# Reading a nanobody interface on RsmG, one mutation at a time

The target is bacterial ribosomal RNA small subunit methyltransferase G (RsmG).

Target sequence: MSYLYTWSYIRERYPKLEMYLEELLKARKIFNLSGARNRDEFIKLIEESLAPLLIIKDWGDKNILDVGSGAGFPGIPLAIAEEDANFYLIDLSQKRCAFLNLVKSKLCLNNVDVFCGDIKDLKNNPQFIEAFDMVLSRAVSDMDYLKPMVFPLLKRGGSIVVFGKEGQGHFIKPGLVLLKEEKSL

Starting nanobody, with residues numbered sequentially along the chain: QVQLVESGGGLVQAGGSLRLSCAASRRDSSIYNMAWFRQAPGKEREFVAKILLVIGTTTYGDSVKGRFTISRDKGKNTVYLQMDSLKPEDTAVYYCAAQASDSISYSPADFDYWGQGTQVTVSS

Predicted structure:
């Protein structure tokens, strides 16, 4: 089965993705924000960021935490696609967080907040305890490592979704598998 | 510059309710968090409630927990404070405050913008 979220399909459906791609290309010249080096590699990252839409059907009113957002993958493409869901993007790098804030401002992404800091600081704030319906991460692909870090932040019945290359999980396409675990009620 | 404008203050009898509103100017999309503080005459400014504008989670000062509810109008830098079961000791000037960066602090020193305040008076 062909992967649905190809660039030709998603650029027409989600016009802000093209604005995001332009900001990525500008920033790559200045900051070296990610491993991606050219337009086609950024497009691939944008396409793959939308993969959770294939396995998760109800996004409205959900609070989503993106751990290690980096240049915004997967959080920014998903926030563009799911305007009614709320996205909280966390990264340790001041440079990457500055880029994320620029994207939020330029694209008027009112469903995005950025936290520049350590995930451990969120666990010390009652405002974030059991605050999220879903945790996403492309940067941290090891579920056993991620799970204890984020479990206190996750609502009961909430889920963790990580981007993997292979293994058990939801097969999306060659080189992309989504691993999903749920927090018990 | 961000400007915060409070409204809804007034005089109310003990046991009554009042709803405060605070709107931020729409010139600065960098507002992440909004909060209410209050100050009674001769006392230090006291934290009342805080809300994250995007994810909507809240926290409350111990003296108001269970009686006050902070809420926001998603997508508009506007917050509300619903005050129920009001007591004479809730009498104060109520200030709206905002954080321009995403901070987890409740300290007044960590809030970047402040309104002029609105008076709430609870009579016995």
């Amino acid at each position: 089965m062909s992967y649905l979220y190809t660039w030709s399909y998603i650029r027409e459906r989600y016009p802000k993705l093209e604005m995001y791609l332009e900001e990525l290309l500008k920033a790559r010249k200045i900051f070296n924000l990610s491993g991606a080096r050219n337009r086609d590699e950024f497009i691939k990252l944008i396409e793959e960021s939308l993969a959770p839409l294939l396995i998760i059907k109800d996004w409205g009113d959900k609070n989503i935490l993106d751990v290690g957002s980096g240049a915004g993958f997967p959080g920014i493409p998903l926030a563009i696609a799911e305007e009614d869901a709320n996205f909280y993007l966390i990264d340790l790098s001041q440079k990457r967080c500055a880029f994320l804030n620029l994207v939020k401002s330029k694209l008027c992404l009112n469903n995005v907040d950025v936290f520049c800091g350590d995930i451990k600081d969120l666990k010390n704030n009652p405002q974030f305890i059991e605050a999220f319906d879903m945790v996403l991460s492309r940067a941290v692909s090891d579920m056993d490592y991620l799970k204890p870090m984020v479990f206190p932040l996750l609502k009961r019945g909430g889920s963790i979704v990580v981007f993997g290359k292979e293994g058990q999980g939801h097969f999306i396409k060659p080189g992309l598998v989504l691993l999903k675990e749920e927090k018990s009620l | 510059q961000v400007q915060l404008v409070e409204s809804g203050g007034g005089l109310v009898q003990a046991g009554g309710s009042l709803r405060l509103s605070c709107a931020a100017s729409r010139r600065d999309s960098s507002i992440y968090n909004m909060a209410w503080f209050r100050q009674a005459p001769g006392k230090e400014r006291e934290f009342v409630a805080k809300i994250l504008l995007v994810i909507g989670t809240t926290t409350y000062g111990d003296s108001v927990k269970g009686r006050f509810t902070i809420s926001r109008d998603k997508g508009k830098n506007t917050v509300y404070l619903q005050m129920d079961s009001l007591k004479p000791e809730d009498t104060a000037v109520y200030y709206c405050a905002a954080q321009a960066s995403d901070s987890i602090s409740y300290s007044p020193a960590d809030f970047d913008y402040w309104g002029q305040g609105t008076q709430v008076t609870v009579s016995s």

Structures and binding effects alike are computed with a model, not measured, so whether any of these designs really binds is unknown.

## CDR2, from G56 to L52

Problem: The starting design is the first incumbent. Its G56, in CDR2, has no side chain. What happens when G56R puts a long, positively charged one there?

Solution: The G56R mutant is predicted to bind far worse, so the incumbent stays. G56 makes no steady contact with the target, and with R56 the model finds no reliable placement for the binder, so no new contacts can be read. Arginine's added bulk is probably hard to fit at this spot.

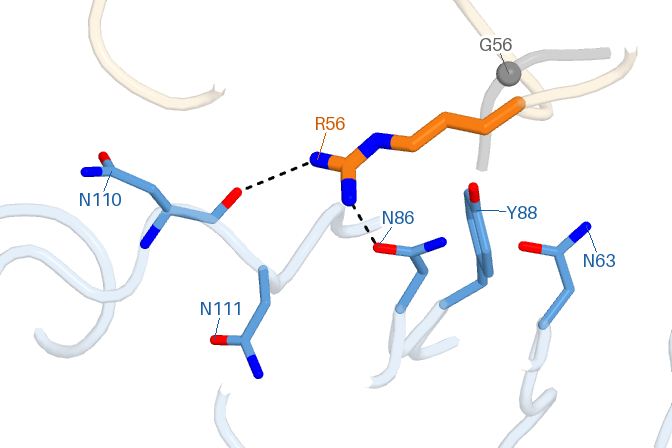
Close-up of G56R, with the old side chain in gray, the new one in orange and target residues N63, N86, Y88, N110 and N111 in blue. These views use one predicted model apiece and draw its polar contacts as dashes; the text follows the consensus of the predictions, so the two can differ.

Problem: L52 is a greasy CDR2 residue. Does the larger, aromatic tyrosine of L52Y serve as well?

Solution: No: L52Y ranks far worse than the incumbent, which is kept. L52 packs against the target's Q127 and F128, whereas the Y52 mutant has no dependable pose. Tyrosine could in principle stack on a phenylalanine, but its extra size is a likely obstacle here.

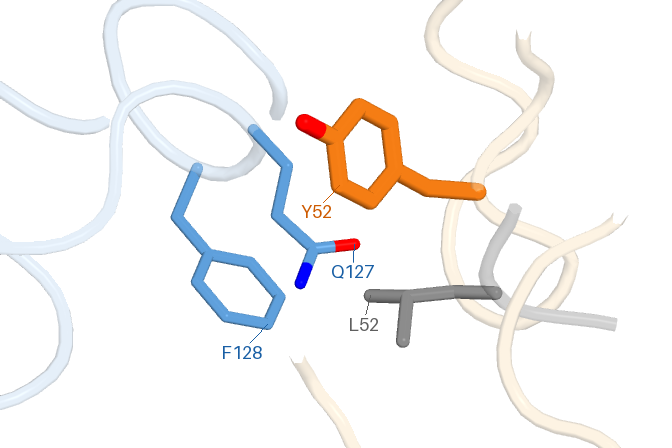
Close-up of L52Y beside target residues Q127 and F128.

## CDR3 beside Y88 and F115

Problem: D102 in CDR3 carries a negative charge. What if D102F replaces it with a flat, greasy ring?

Solution: The mutation is computed to be highly unfavorable, and D102 remains. In the incumbent, D102 hydrogen-bonds to the target's Y88 and packs on its F115. The F102 mutant gives no trustworthy pose. Phenylalanine's side chain cannot hydrogen-bond, which may be part of the cost.

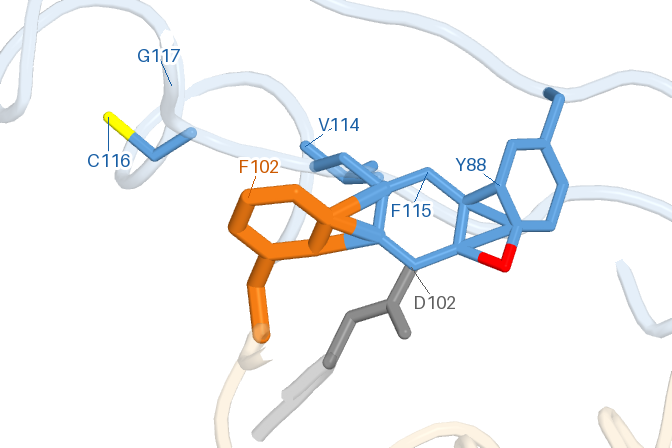
Close-up of D102F with target residues Y88, V114, F115, C116 and G117.

Problem: At the same position, D102Q removes the charge but keeps a polar side chain, one that is slightly longer. Is that a better compromise?

Solution: D102Q is predicted to bind better, and becomes the new incumbent. Q102 keeps the hydrogen bond to the target's Y88 and the packing on F115, and its side chain adds a hydrogen bond to the backbone of V114. The longer, uncharged amide plausibly makes that extra reach possible.

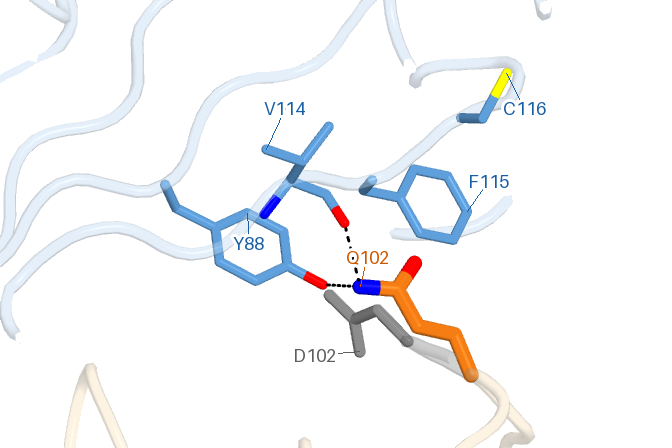
Close-up of D102Q with target residues Y88, V114, F115 and C116.

## V54 in CDR2, Q102 and I104 in CDR3

Problem: V54 is a compact CDR2 residue. Can V54W fill more space with the largest natural side chain?

Solution: The V54W mutant ranks far worse, and the incumbent holds. V54 packs against the target's N86, N111, V112 and D113. With W54 the model settles on no convincing pose, so its contacts are unknown. The simplest inference is that tryptophan is too big for a site that valine fits.

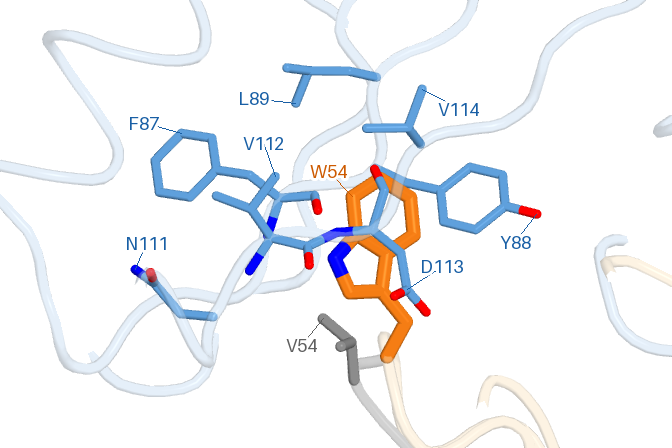
Close-up of V54W, laid onto the earlier design's pose, with target residues F87, Y88, L89, N111, V112, D113 and V114.

Problem: Q102 is now part of the incumbent. Does it need its polar end, or would the small, greasy valine of Q102V do?

Solution: Q102V is predicted to destabilize the complex, and Q102 stays. V102 still packs on the target's F115 and adds F128, but the hydrogen bonds to Y88 and the V114 backbone disappear. Elsewhere, the binder's K74 loses its contacts with D61 and D84, while N33 gains a hydrogen bond to Q127. Valine's inability to hydrogen-bond through its side chain probably matters most.

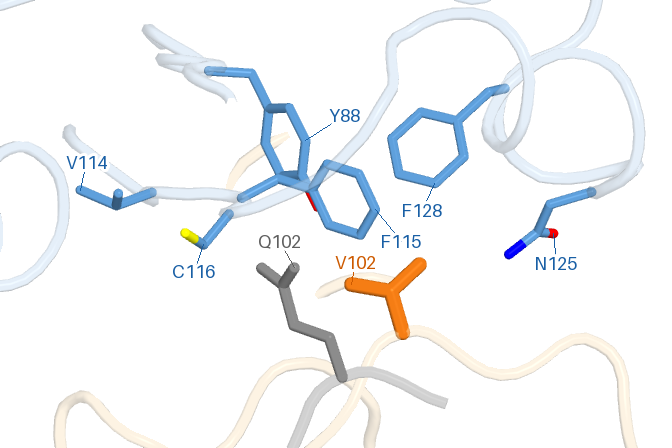
Close-up of Q102V with target residues Y88, V114, F115, C116, N125 and F128.

Problem: I104L, in CDR3, exchanges one greasy side chain for another of the same size but different branching. Can so small a mutation matter?

Solution: It is computed to be strongly favorable, and I104L joins D102Q in the incumbent. I104 hardly meets the target, with only a marginal contact at N125; L104 packs on F115, D121 and F128. The binder's Q102 also gains packing on Y88 and V114 and a hydrogen bond to D113. Leucine's different shape seems to suit this greasy patch better.

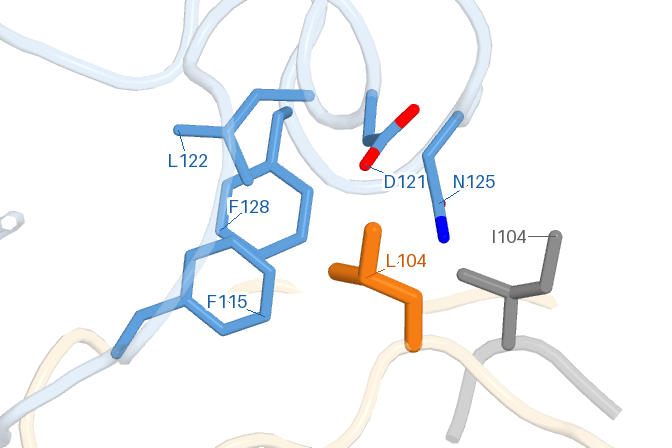
Close-up of I104L with target residues F115, D121, L122, N125 and F128.

## CDR2 and CDR1 around F128 and D113

Problem: I55 is a bulky, greasy residue in CDR2. What does the small, polar serine of I55S do in its place?

Solution: I55S ranks far worse, leaving the incumbent unchanged. I55 packs on the target's N63, Y88, F128 and F132, and its backbone hydrogen-bonds to N63. The S55 mutant yields no pose worth reading. Serine offers little greasy surface to those aromatic rings, a likely reason for the loss.

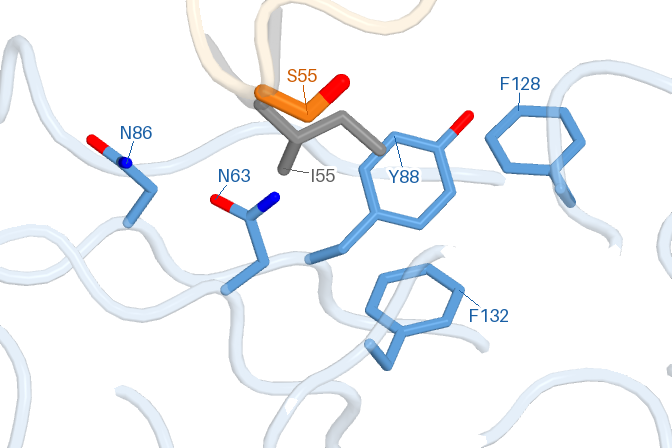
Close-up of I55S with target residues N63, N86, Y88, F128 and F132.

Problem: If V54 is replaced by something smaller and polar, as in V54S, does a new hydrogen bond make up for the lost surface?

Solution: Apparently not, since V54S is predicted to bind far worse and V54 stays. S54 does hydrogen-bond to the target's D113 and still packs on it, but contacts with N86, N111 and V112 go. Q102 gains hydrogen bonds to Y88 and the V114 backbone, while the binder's Y32 loses its contacts with N101 and K104. Serine is probably too small to cover what valine covers.

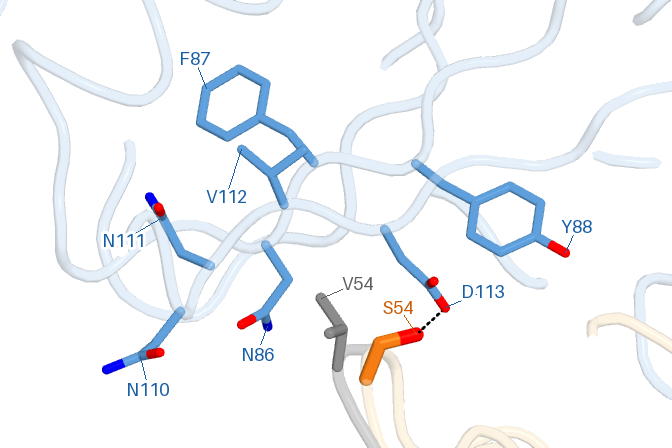
Close-up of V54S with target residues N86, F87, Y88, N110, N111, V112 and D113.

Problem: N33 sits in CDR1. Would the large aromatic ring of N33F give this loop a firmer hold?

Solution: The N33F mutant ranks far worse and is not carried forward. N33 has only a marginal contact with the target's D113, and F33 does gain packing on Q127. Yet neighbors in the binder lose out: Y32 leaves K104, I55 leaves Y88 and T59 leaves Q127. The bulky ring may be disturbing residues that were already well placed.

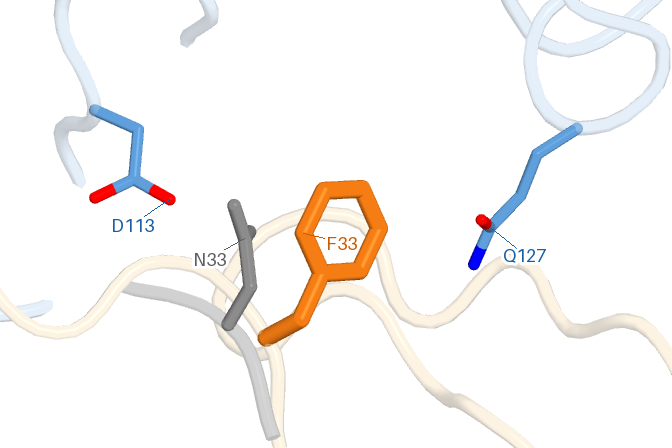
Close-up of N33F with target residues D113 and Q127.

Problem: L52P keeps position 52 nonpolar but makes it smaller and stiffens the backbone. Does CDR2 tolerate that?

Solution: L52P is computed to be very unfavorable, so L52 remains. Leucine's packing on the target's Q127 and F128 has no readable replacement, because the P52 mutant lacks a well-defined pose. Proline's rigid ring may keep the loop from its usual shape.

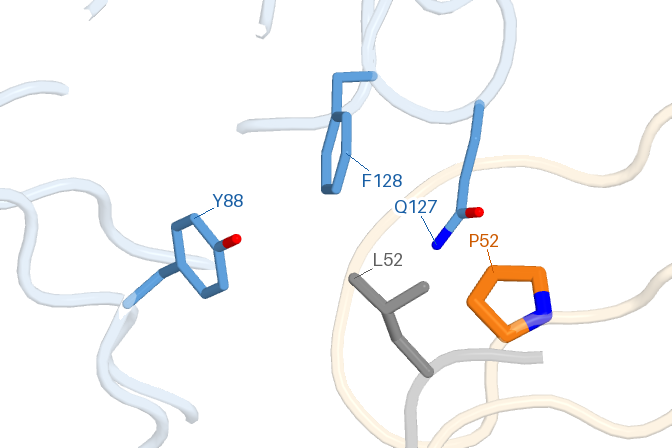
Close-up of L52P with target residues Y88, Q127 and F128.

## CDR3 and CDR2 around F128

Problem: L104 is now the incumbent's residue in CDR3. Can L104H, with a polar ring, take over?

Solution: L104H is predicted to destabilize the complex severely, and L104 stays. H104 still packs on the target's F115 and F128 but loses D121, and the binder's Y32 drops its contacts with N101, K104 and D113. Histidine's polarity is a plausible handicap beside two phenylalanines, though the surviving contacts don't fully explain so large a drop.

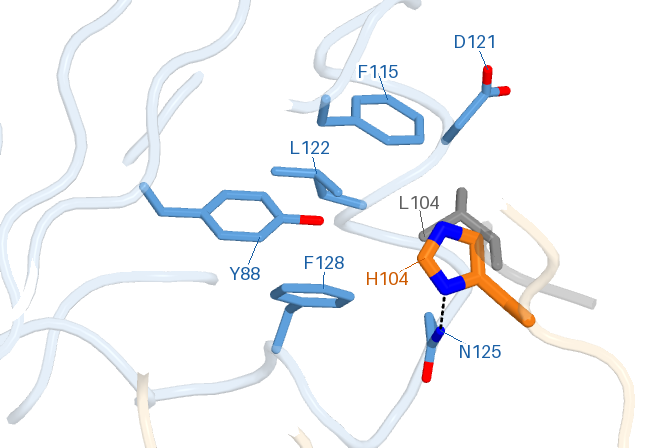
Close-up of L104H with target residues Y88, F115, D121, L122, N125 and F128.

Problem: Position 55 meets aromatic rings on the target. Would I55Y, bringing a ring of its own, fit among them?

Solution: The I55Y mutant ranks far worse, and I55 is retained. Isoleucine's packing on the target's N63, Y88, F128 and F132 can't be compared with tyrosine's, as the model offers no reliable pose. Tyrosine is larger and is probably too bulky here.

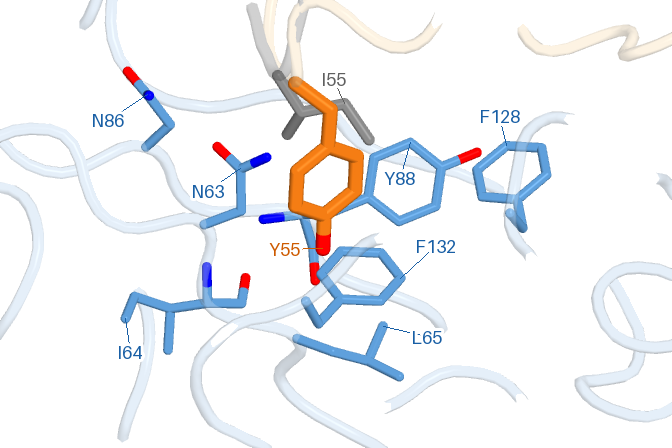
Close-up of I55Y, laid onto the earlier design's pose, with target residues N63, I64, L65, N86, Y88, F128 and F132.

## CDR2 beside D113 and Q127

Problem: L53 lies between L52 and V54 in CDR2. What does trimming it to a single methyl group, as in L53A, change?

Solution: L53A is predicted to bind better and enters the incumbent alongside D102Q and I104L. L53 has no steady target contact, and A53 only grazes D113. Around it, V54's backbone gains a hydrogen bond to D113 and Q102 gains one to Y88, while Y32 loses N101, K104 and D113. Removing idle greasy bulk probably costs little, but these mixed contacts don't fully account for the gain.

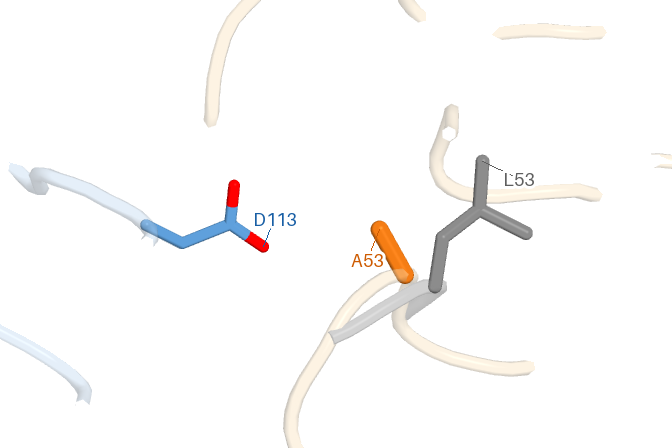
Close-up of L53A with target residue D113.

Problem: L52N puts a polar side chain at position 52. Can hydrogen bonding replace greasy packing?

Solution: The mutation is computed to be unfavorable, so L52 is kept. N52 hydrogen-bonds to the target's D113 but gives up the packing on Q127 and F128. Y32 regains N101 and K104, yet hydrogen bonds from K50 and T57 to Q127 and from V54 to D113 vanish. Polar asparagine seems a poor substitute for leucine against F128.

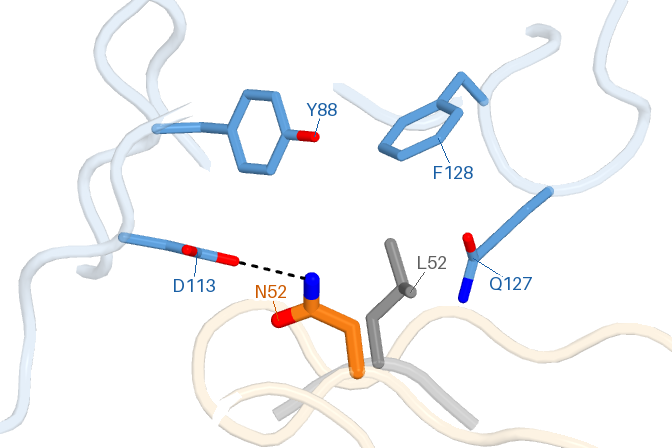
Close-up of L52N with target residues Y88, D113, Q127 and F128.

## The complete interface

The best design overall is the last incumbent, carrying D102Q, I104L and L53A. It is predicted to bind far better than the starting nanobody.

Final sequence: QVQLVESGGGLVQAGGSLRLSCAASRRDSSIYNMAWFRQAPGKEREFVAKILAVIGTTTYGDSVKGRFTISRDKGKNTVYLQMDSLKPEDTAVYYCAAQASQSLSYSPADFDYWGQGTQVTVSS

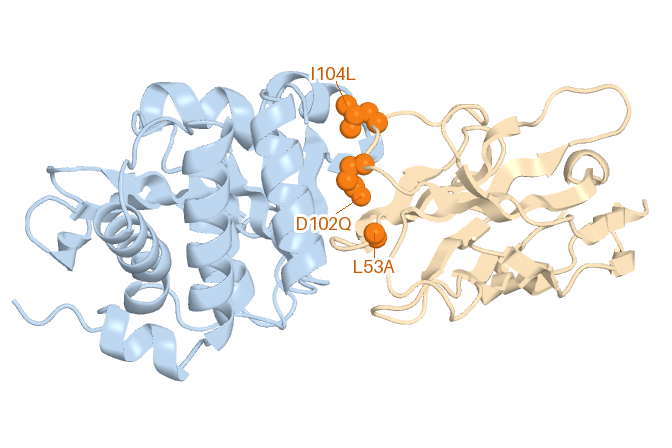
The whole final complex, with the target in pale blue, the binder in pale orange and the side chains that differ from the start as orange spheres.

## What this target wants from a binder

The predictions favor a greasy CDR2 of carefully limited size. Leucine at 52 suits the target's Q127 and F128 better than tyrosine, proline or asparagine. Isoleucine at 55 suits N63, Y88, F128 and F132 better than serine or tyrosine. Valine at 54 is preferred to both larger tryptophan and smaller serine beside N86, N111 and D113.

In CDR3, position 102 favors a side chain that can hydrogen-bond near Y88, D113 and V114: glutamine ranks above aspartate and valine, and phenylalanine falls far below aspartate. Position 104 favors leucine against F115, D121 and F128, over both isoleucine and histidine.

Where a residue barely meets the target, extra bulk is a risk: G56R and N33F both rank far worse, while trimming L53 to alanine helps. Nor does a new hydrogen bond guarantee a gain, as V54S and L52N show. Y32's contacts are a poor guide, since they vanish in the favorable L53A mutant and partly return in the unfavorable L52N. K50, T57, T59, K74 and Y106 also touch the target in the final model, but no mutation tests them directly.